# A nanobody against Chryseobacterium glutathione synthase

The target was glutathione synthase from Chryseobacterium, possibly just one domain of it.

Target sequence: MLNRNFTKAEFILNNENQYQLEFSIKEIGQGSNLTVERKNENGEYETIQAMITRLNDQIFIKWSEPFDGRLIFEK

Starting nanobody, numbered sequentially along the chain: QVQLQESGGGLVQAGGSLRLSCAAAGRTSSILGMGWFRQAPGKEREFVGTMNWKGDRAYYADSVKGRFIISRDNAKNTVYLQMNSLKPEDTAVYYCAADAYDSDGLRPRRYWGQGTQVTVSS

The two are predicted to dock like this:
Amino acid sequence: MLNRNFTKAEFILNNENQYQLEFSIKEIGQGSNLTVERKNENGEYETIQAMITRLNDQIFIKWSEPFDGRLIFEK
Amino acid sequence: QVQLQESGGGLVQAGGSLRLSCAAAGRTSSILGMGWFRQAPGKEREFVGTMNWKGDRAYYADSVKGRFIISRDNAKNTVYLQMNSLKPEDTAVYYCAADAYDSDGLRPRRYWGQGTQVTVSS
């Protein structure tokens, strides 16, 4: 399992009024075994049920607010 | 396709306040939200806060929660950052950002202003 840290700064607001991250399939694979974790106030990671969508060669992680966290994935 | 201009930076003593402004021009009808980032010397640009264009949702970095407030002038395509209880560690160049569609795509991208310096002395 690989991971990719991200921060609030990386989220961009979309036309669904949600905050999204964008990753290429080249970077994270097809997304078939993808886990999104949010860093809580204690610095611990917790799994969340973020919306994951795919368009062309890109995978989008969508949430109601920007957050610090990590993506856990297999290529 | 969106141009942003920050203003209101300057020198202020710790404990003081400043209000930054960011005026948007160009394809402003495509703006989805606006926010603020900052960059201190030798550091990476850091998130300060963001607001959706409707103005009913705002999110802040933990280091500024309760001290900084983002607000918007509905009539003028302008967003503000009210900075209260300023600390020396708030010293940075402050950048306005807008998330907006480009004209070709259905895909949002981020546009940046040129920045305004804020210096907080002890």
């Amino acid at each position: 399992m690989l991971n990719r840290n991200f921060t609030k700064a990386e989220f961009i607001l979309n036309n669904e009024n949600q905050y999204q991250l964008e990753f290429s399939i080249k970077e994270i694979g097809q997304g078939s075994n993808l886990t999104v974790e949010r860093k809580n106030e204690n610095g611990e990671y917790e799994t969340i049920q973020a919306m994951i969508t795919r368009l062309n060669d890109q995978i989008f992680i969508k949430w109601s607010e920007p957050f610090d966290g990590r993506l856990i994935f297999e290529k | 396709q969106v141009q942003l201009q920050e203003s209101g930076g300057g020198l202020v003593q710790a404990g003081g306040s400043l209000r930054l402004s960011c005026a948007a021009a160009g394809r402003t009808s495509s703006i989805l939200g606006m926010g603020w980032f900052r960059q201190a010397p030798g550091k990476e640009r850091e998130f300060v806060g963001t607001m959706n264009w409707k103005g009913d949702r705002a999110y802040y970095a933990d280091s500024v929660k309760g001290r900084f407030i983002i607000s918007r002038d509905n009539a003028k395509n302008t967003v503000y950052l009210q900075m209260n209880s300023l600390k020396p560690e708030d010293t940075a160049v402050y950048y306005c950002a807008a998330d907006a569609y480009d004209s070709d795509g259905l895909r949002p991208r981020r546009y940046w202003g040129q920045g305004t310096q804020v210096t907080v002395s002890s």

All the structures and binding changes here were predicted by computation, and none was observed in an experiment.

## CDR2 beside the target's Asn17 and Tyr19

For Arg57 to Tyr, in the nanobody's CDR2, predicted binding was far lower than for the starting design, the initial parent sequence. The arginine had hydrogen-bonded to the target's Asn17 and to the backbone of Asn17 and Ser64. The mutant could not be placed reliably, perhaps because a rigid ring could not stand in for a long, flexible hydrogen-bond donor.

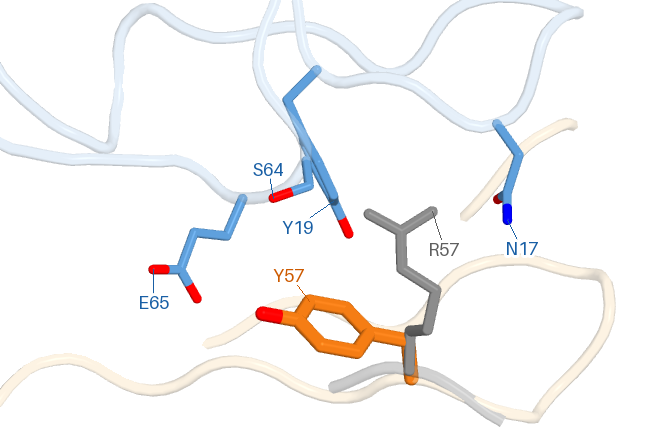
Arg57 to Tyr near the target's Asn17, Tyr19, Ser64 and Glu65, with the old side chain gray, the new one orange and target residues blue. Each close-up shows one of several predicted models, with close polar atoms joined by dashes; the description keeps to bonds found in a majority of the models.

Thr50 to Ile, also in CDR2, was predicted to be indistinguishable from the parent sequence. Either side chain lay against the target's Tyr19. Elsewhere, the nanobody's Tyr101 gained a hydrogen bond to the backbone of target Asn15, while its Arg57 lost the bonds to Asn17 and Ser64. Those bonds alone were therefore unlikely to explain the previous result. The threonine stayed.

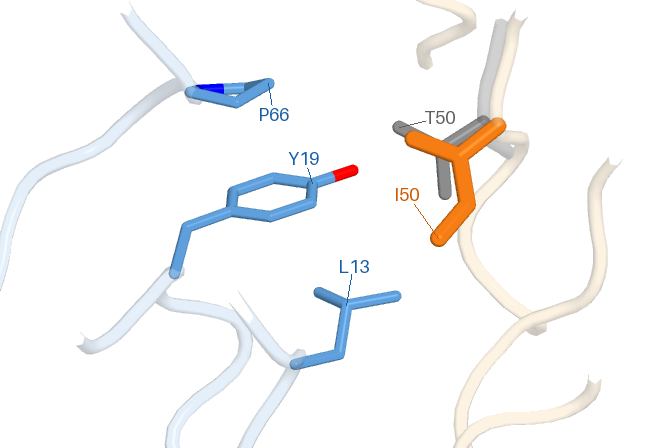
Thr50 to Ile, with the target's Leu13, Tyr19 and Pro66.

## Around the target's Glu22 and Asn17

Predicted binding improved with Arg107 to Lys, in CDR3. The arginine had rested against the target's Glu22 and formed a salt bridge with it. Lysine did the same, but also touched target Phe60 and hydrogen-bonded to Gln58, while the nanobody's neighbouring Pro108 picked up target Gln20. The compact amino group probably fitted this corner better than a broad guanidinium, at no cost in charge. This mutant became the parent sequence.

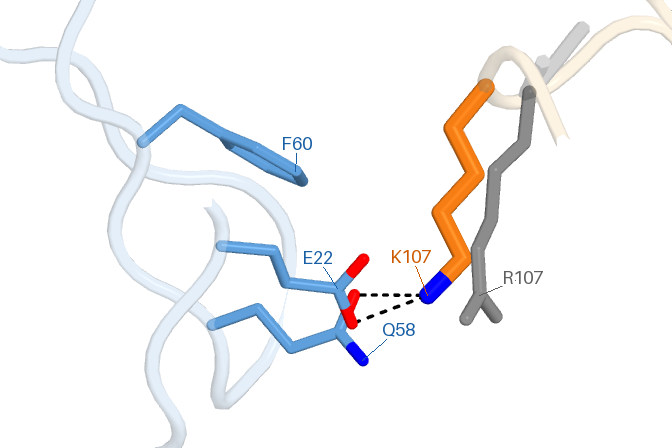
Arg107 to Lys, with the target's Glu22, Gln58 and Phe60.

Against that new parent sequence, the Arg57 to Phe mutant was predicted to be the weaker binder. The ring leaned on the target's Asn17 and Tyr19 but could make none of the arginine's hydrogen bonds, and the nanobody's Tyr101 also lost its bond to target Asn15. With or without a hydroxyl, an aromatic side chain seemed a poor match for this polar patch, and Arg57 was retained.

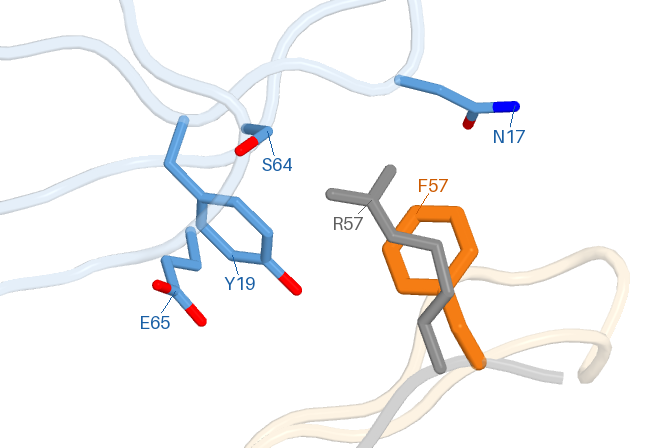
Arg57 to Phe, with the target's Asn17, Tyr19, Ser64 and Glu65.

## The target's backbone at Ala9 to Leu13 and at Ser64

For Arg110 to Leu, in CDR3, computed binding was much lower, and the edit was dropped. Arginine had lain along the target's Ile12 and hydrogen-bonded to the backbone of Ala9 and Phe11. No dependable complex emerged with leucine. It might have suited the greasy Ile12, but it had nothing to offer backbone carbonyls, which cost energy to bury without a partner.

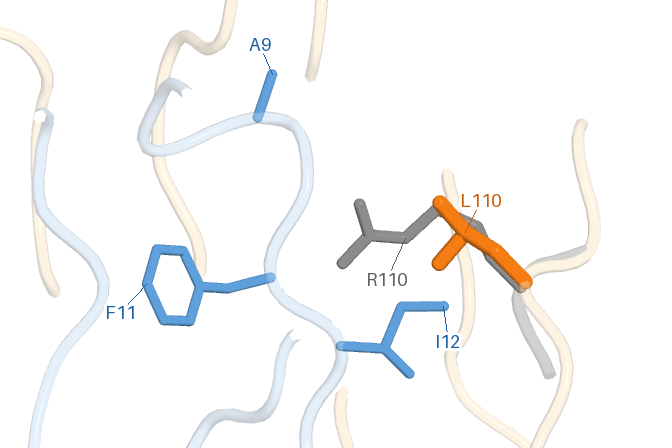
Arg110 to Leu, laid onto the earlier design's pose, with the target's Ala9, Phe11 and Ile12.

Asp99 to Ile, earlier in the same loop, was predicted to bind far more loosely than the parent sequence. The aspartate had sat against the target's Ile12 and Leu13 and hydrogen-bonded to the Leu13 backbone. Those hydrophobic neighbours might seem to invite isoleucine, yet the mutant found no convincing binding mode. The carboxylate's bond to the main chain probably mattered more than matching the surrounding side chains, and Asp99 stayed.

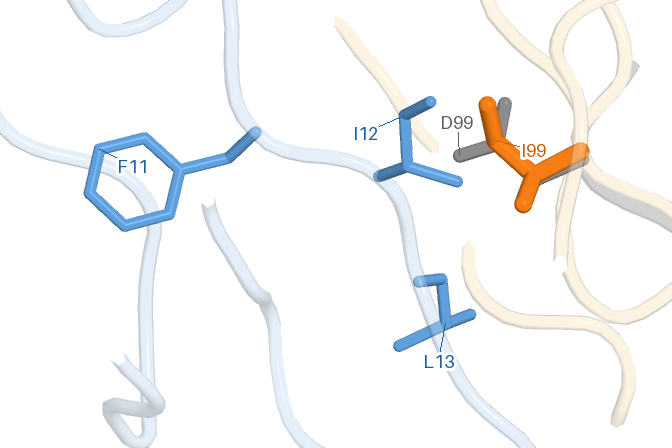
Asp99 to Ile, laid onto the earlier design's pose, with the target's Phe11, Ile12 and Leu13.

Modelled binding worsened sharply with Tyr59 to Glu, in CDR2, so the parent sequence was unchanged. Tyrosine had covered the target's Tyr19, Glu65 and Pro66 and hydrogen-bonded to the Ser64 backbone. In the mutant the nanobody shifted, leaving the glutamate against target Ile12. The nanobody's Arg57 lost its bonds to target Asn17, and its Lys107 lost the one to Gln58. Removing the ring and bringing a negative charge toward target Glu65 could both have contributed.

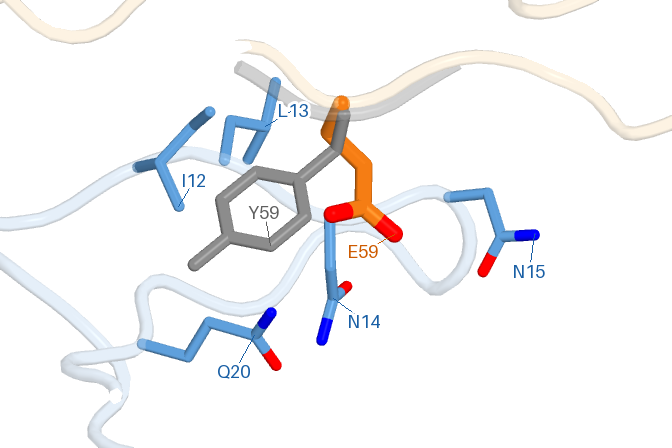
Tyr59 to Glu, with the old binder laid onto the new pose and the target's Ile12, Leu13, Asn14, Asn15 and Gln20 drawn.

Compared with the parent sequence, the Asp99 to Leu mutant was predicted to be much the weaker binder. Like the isoleucine mutant, it gave no trustworthy pose and went no further. Leucine branches one carbon farther out and is close to aspartate in shape, so the likelier problem was again the missing acceptor for the target's Leu13 backbone.

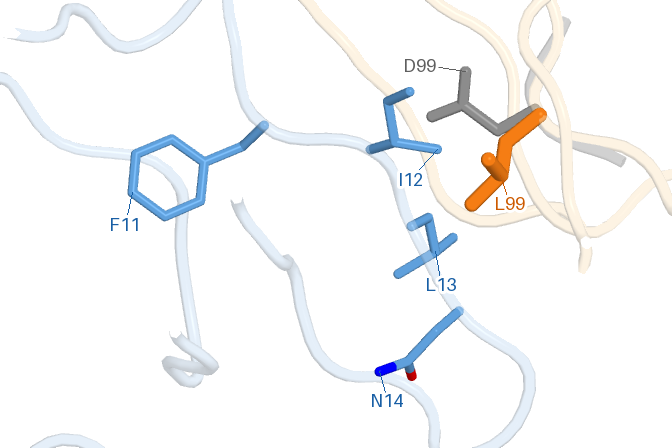
Asp99 to Leu, laid onto the earlier design's pose, with the target's Phe11, Ile12, Leu13 and Asn14.

For Arg110 to Gly, predicted binding was far lower, and the arginine remained. Deleting the side chain removed both the cover for the target's Ile12 and the donors for the Ala9 and Phe11 backbone, and the nanobody's placement became uncertain. Glycine may also have loosened the loop, but together with leucine it suggested that the arginine was doing real work.

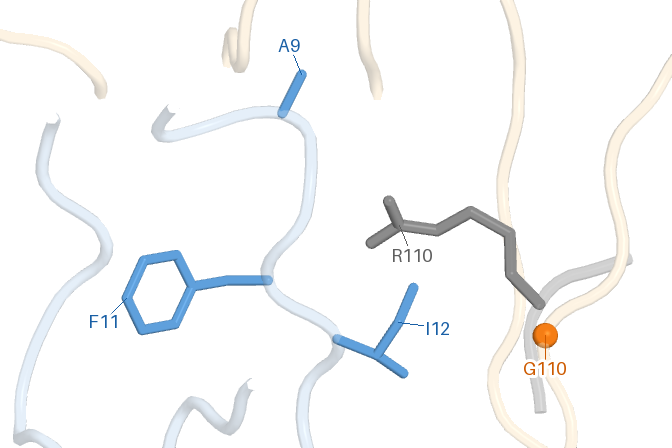
Arg110 to Gly, with the target's Ala9, Phe11 and Ile12.

## The target's Asn15, Asn17 and Tyr19

Tyr101 to Asn, in CDR3, came out of the prediction about level with the parent sequence. Tyrosine had both rested on the target's Asn15 and hydrogen-bonded to it, whereas asparagine kept only the hydrogen bond. The ring's contact apparently added little, and a small polar side chain could serve. With nothing gained, the tyrosine was kept.

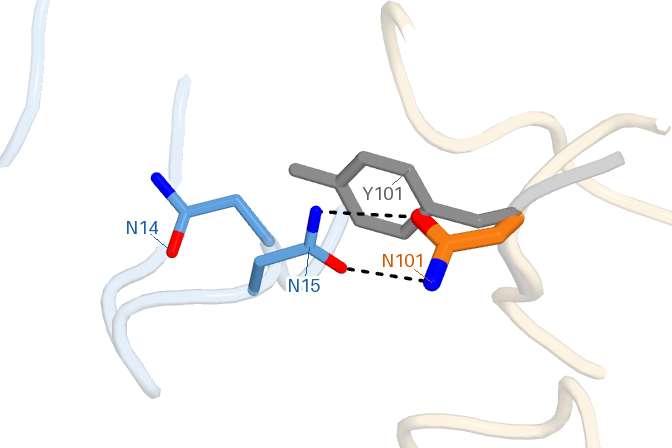
Tyr101 to Asn, with the target's Asn14 and Asn15.

Predicted binding improved greatly with Asn52 to Ser, in CDR2. Asparagine had hydrogen-bonded to the target's Asn17, and serine now tucked against target Leu13. The effects spread beyond the edit: the nanobody's Lys54 came against target Asn17 and bonded to it through its own backbone, and framework Phe47 reached target Pro66. The shorter side chain probably let the loop seat more closely. This mutant, carrying Ser52 and Lys107, became the parent sequence.

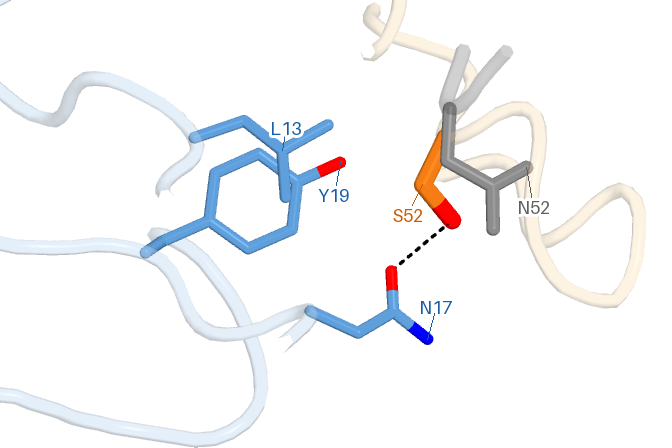
Asn52 to Ser, with the target's Leu13, Asn17 and Tyr19.

Relative to that parent sequence, the Tyr59 to Phe mutant was predicted to be the stronger binder, and it took over as parent. The ring still lay across the target's Tyr19, Glu65 and Pro66, and only the hydrogen bond to the Ser64 backbone was gone. The contacts did not explain the gain, though the hydroxyl may have cost more to strip of water than its bond repaid. Taken with the glutamate mutant, this pointed to the ring as the useful part.

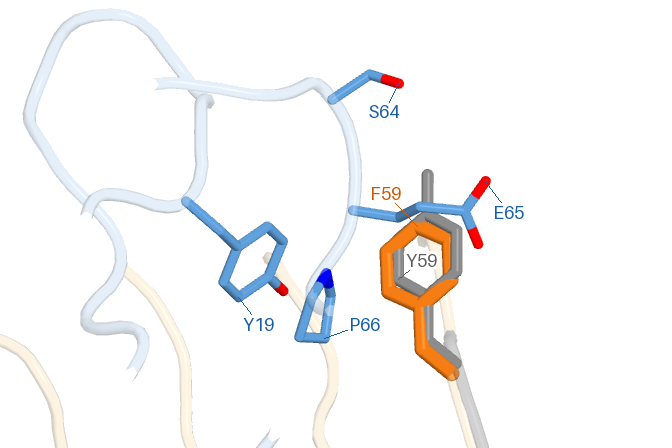
Tyr59 to Phe, with the target's Tyr19, Ser64, Glu65 and Pro66.

For Ser52 to Gly, computed binding was lower, so serine was kept. In the parent sequence, serine touched the target's Leu13 and also hydrogen-bonded to Asn17, while glycine merely grazed Leu13 and Tyr19. The nanobody's Lys54 lost its hold on target Asn17, and its Phe47 lost Pro66, undoing the contacts that had come with serine. The position seemed to need a small side chain that could still fill the space and offer a hydrogen bond.

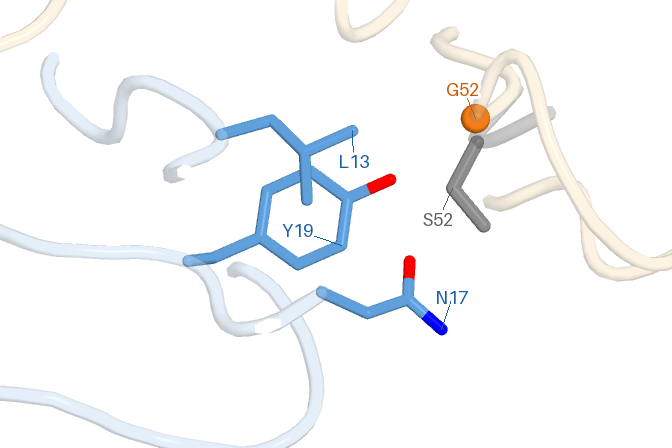
Ser52 to Gly, with the target's Leu13, Asn17 and Tyr19.

## CDR3 around the target's Ile12

Arg110 to Ser was predicted to bind much more loosely than the parent sequence and was set aside. The mutant had no well-defined position on the target. Serine can donate a hydrogen bond, but it was presumably far too short to span the target's Ile12 and reach the backbone of Ala9 and Phe11 as arginine had.

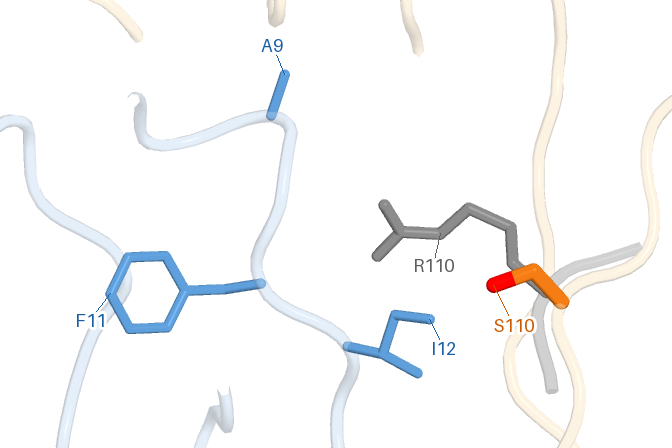
Arg110 to Ser, laid onto the earlier design's pose, with the target's Ala9, Phe11 and Ile12.

Modelled binding also fell steeply with Arg110 to Tyr, and again no credible complex was found. Tyrosine offered length and a donor, but a lone hydroxyl on a stiff ring was unlikely to satisfy the target's Ala9 and Phe11 carbonyls together. The arginine stayed, and its combination of reach, flexibility and a charged, multiple-donor tip looked to be what all its replacements lacked.

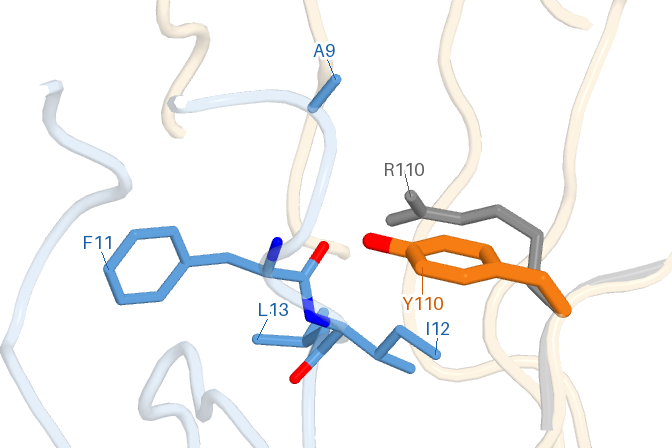
Arg110 to Tyr, laid onto the earlier design's pose, with the target's Ala9, Phe11, Ile12 and Leu13.

Set against the parent sequence, the Arg109 to Lys mutant was predicted to be an equally good binder, and it was not adopted. Both side chains only brushed the target's Ile12. The same exchange had helped at nanobody position 107, but here there was apparently too little contact for the shape of the cation to matter.

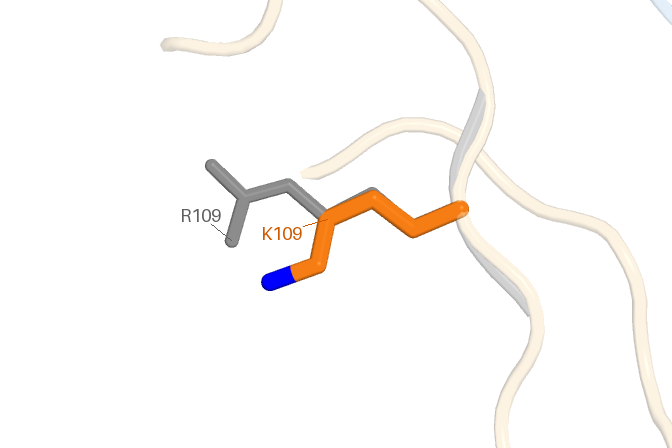
Arg109 to Lys, with no target residue close enough to be drawn.

For Asp99 to Gly, predicted binding was far lower, and the aspartate was retained. Glycine lost the hydrogen bond and the contact with the target's Leu13, and hardly reached Ile12. The nanobody's Ser52 also let go of target Leu13 and Asn17, and its Phe47 of Pro66. Since both hydrophobic side chains and no side chain had fared badly, the aspartate's backbone bond probably helped to seat the wider interface.

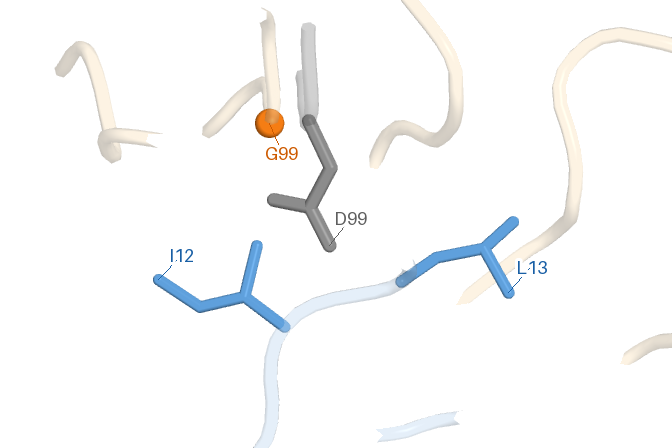
Asp99 to Gly, with the target's Ile12 and Leu13.

## What the target wants from a binder

The best design carried Asn52 to Ser, Tyr59 to Phe and Arg107 to Lys. It was predicted to bind far better than the starting nanobody, with a confidently modelled interface.

Final sequence: QVQLQESGGGLVQAGGSLRLSCAAAGRTSSILGMGWFRQAPGKEREFVGTMSWKGDRAFYADSVKGRFIISRDNAKNTVYLQMNSLKPEDTAVYYCAADAYDSDGLKPRRYWGQGTQVTVSS

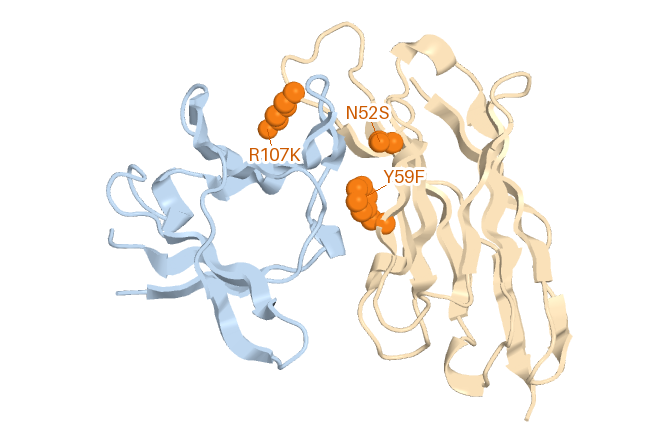
The whole final complex, with the target pale blue, the nanobody pale orange and the side chains that differ from the start as orange spheres.

Above all, the predictions favored side chains that hydrogen-bonded to the target's backbone between Ala9 and Leu13. The nanobody's Asp99 served Leu13 and its Arg110 served Ala9 and Phe11, both lying against Ile12, and neither tolerated any replacement tried. They also favored lysine at nanobody position 107, where it paired with target Glu22 while reaching Gln58 and Phe60.

In CDR2, the predictions favored small, polar serine at 52 by the target's Leu13 and Asn17, arginine at 57 for Asn17 and Ser64, and phenylalanine at 59 over Tyr19, Glu65 and Pro66. Nanobody positions 50, 101 and 109 each accepted the one alternative tried. The nanobody's Leu32 and framework Phe37, Phe47, Tyr60 and Asp62 also met the target, the last through a salt bridge with Lys8, but their importance went untested.

On these predictions, the things to avoid were aromatic rings at nanobody positions 57 and 110, an acid at 59, serine at 110, glycine at 52, 99 or 110, and hydrophobic replacements at 99 or 110, however well they seemed to match the target's Ile12 and Leu13.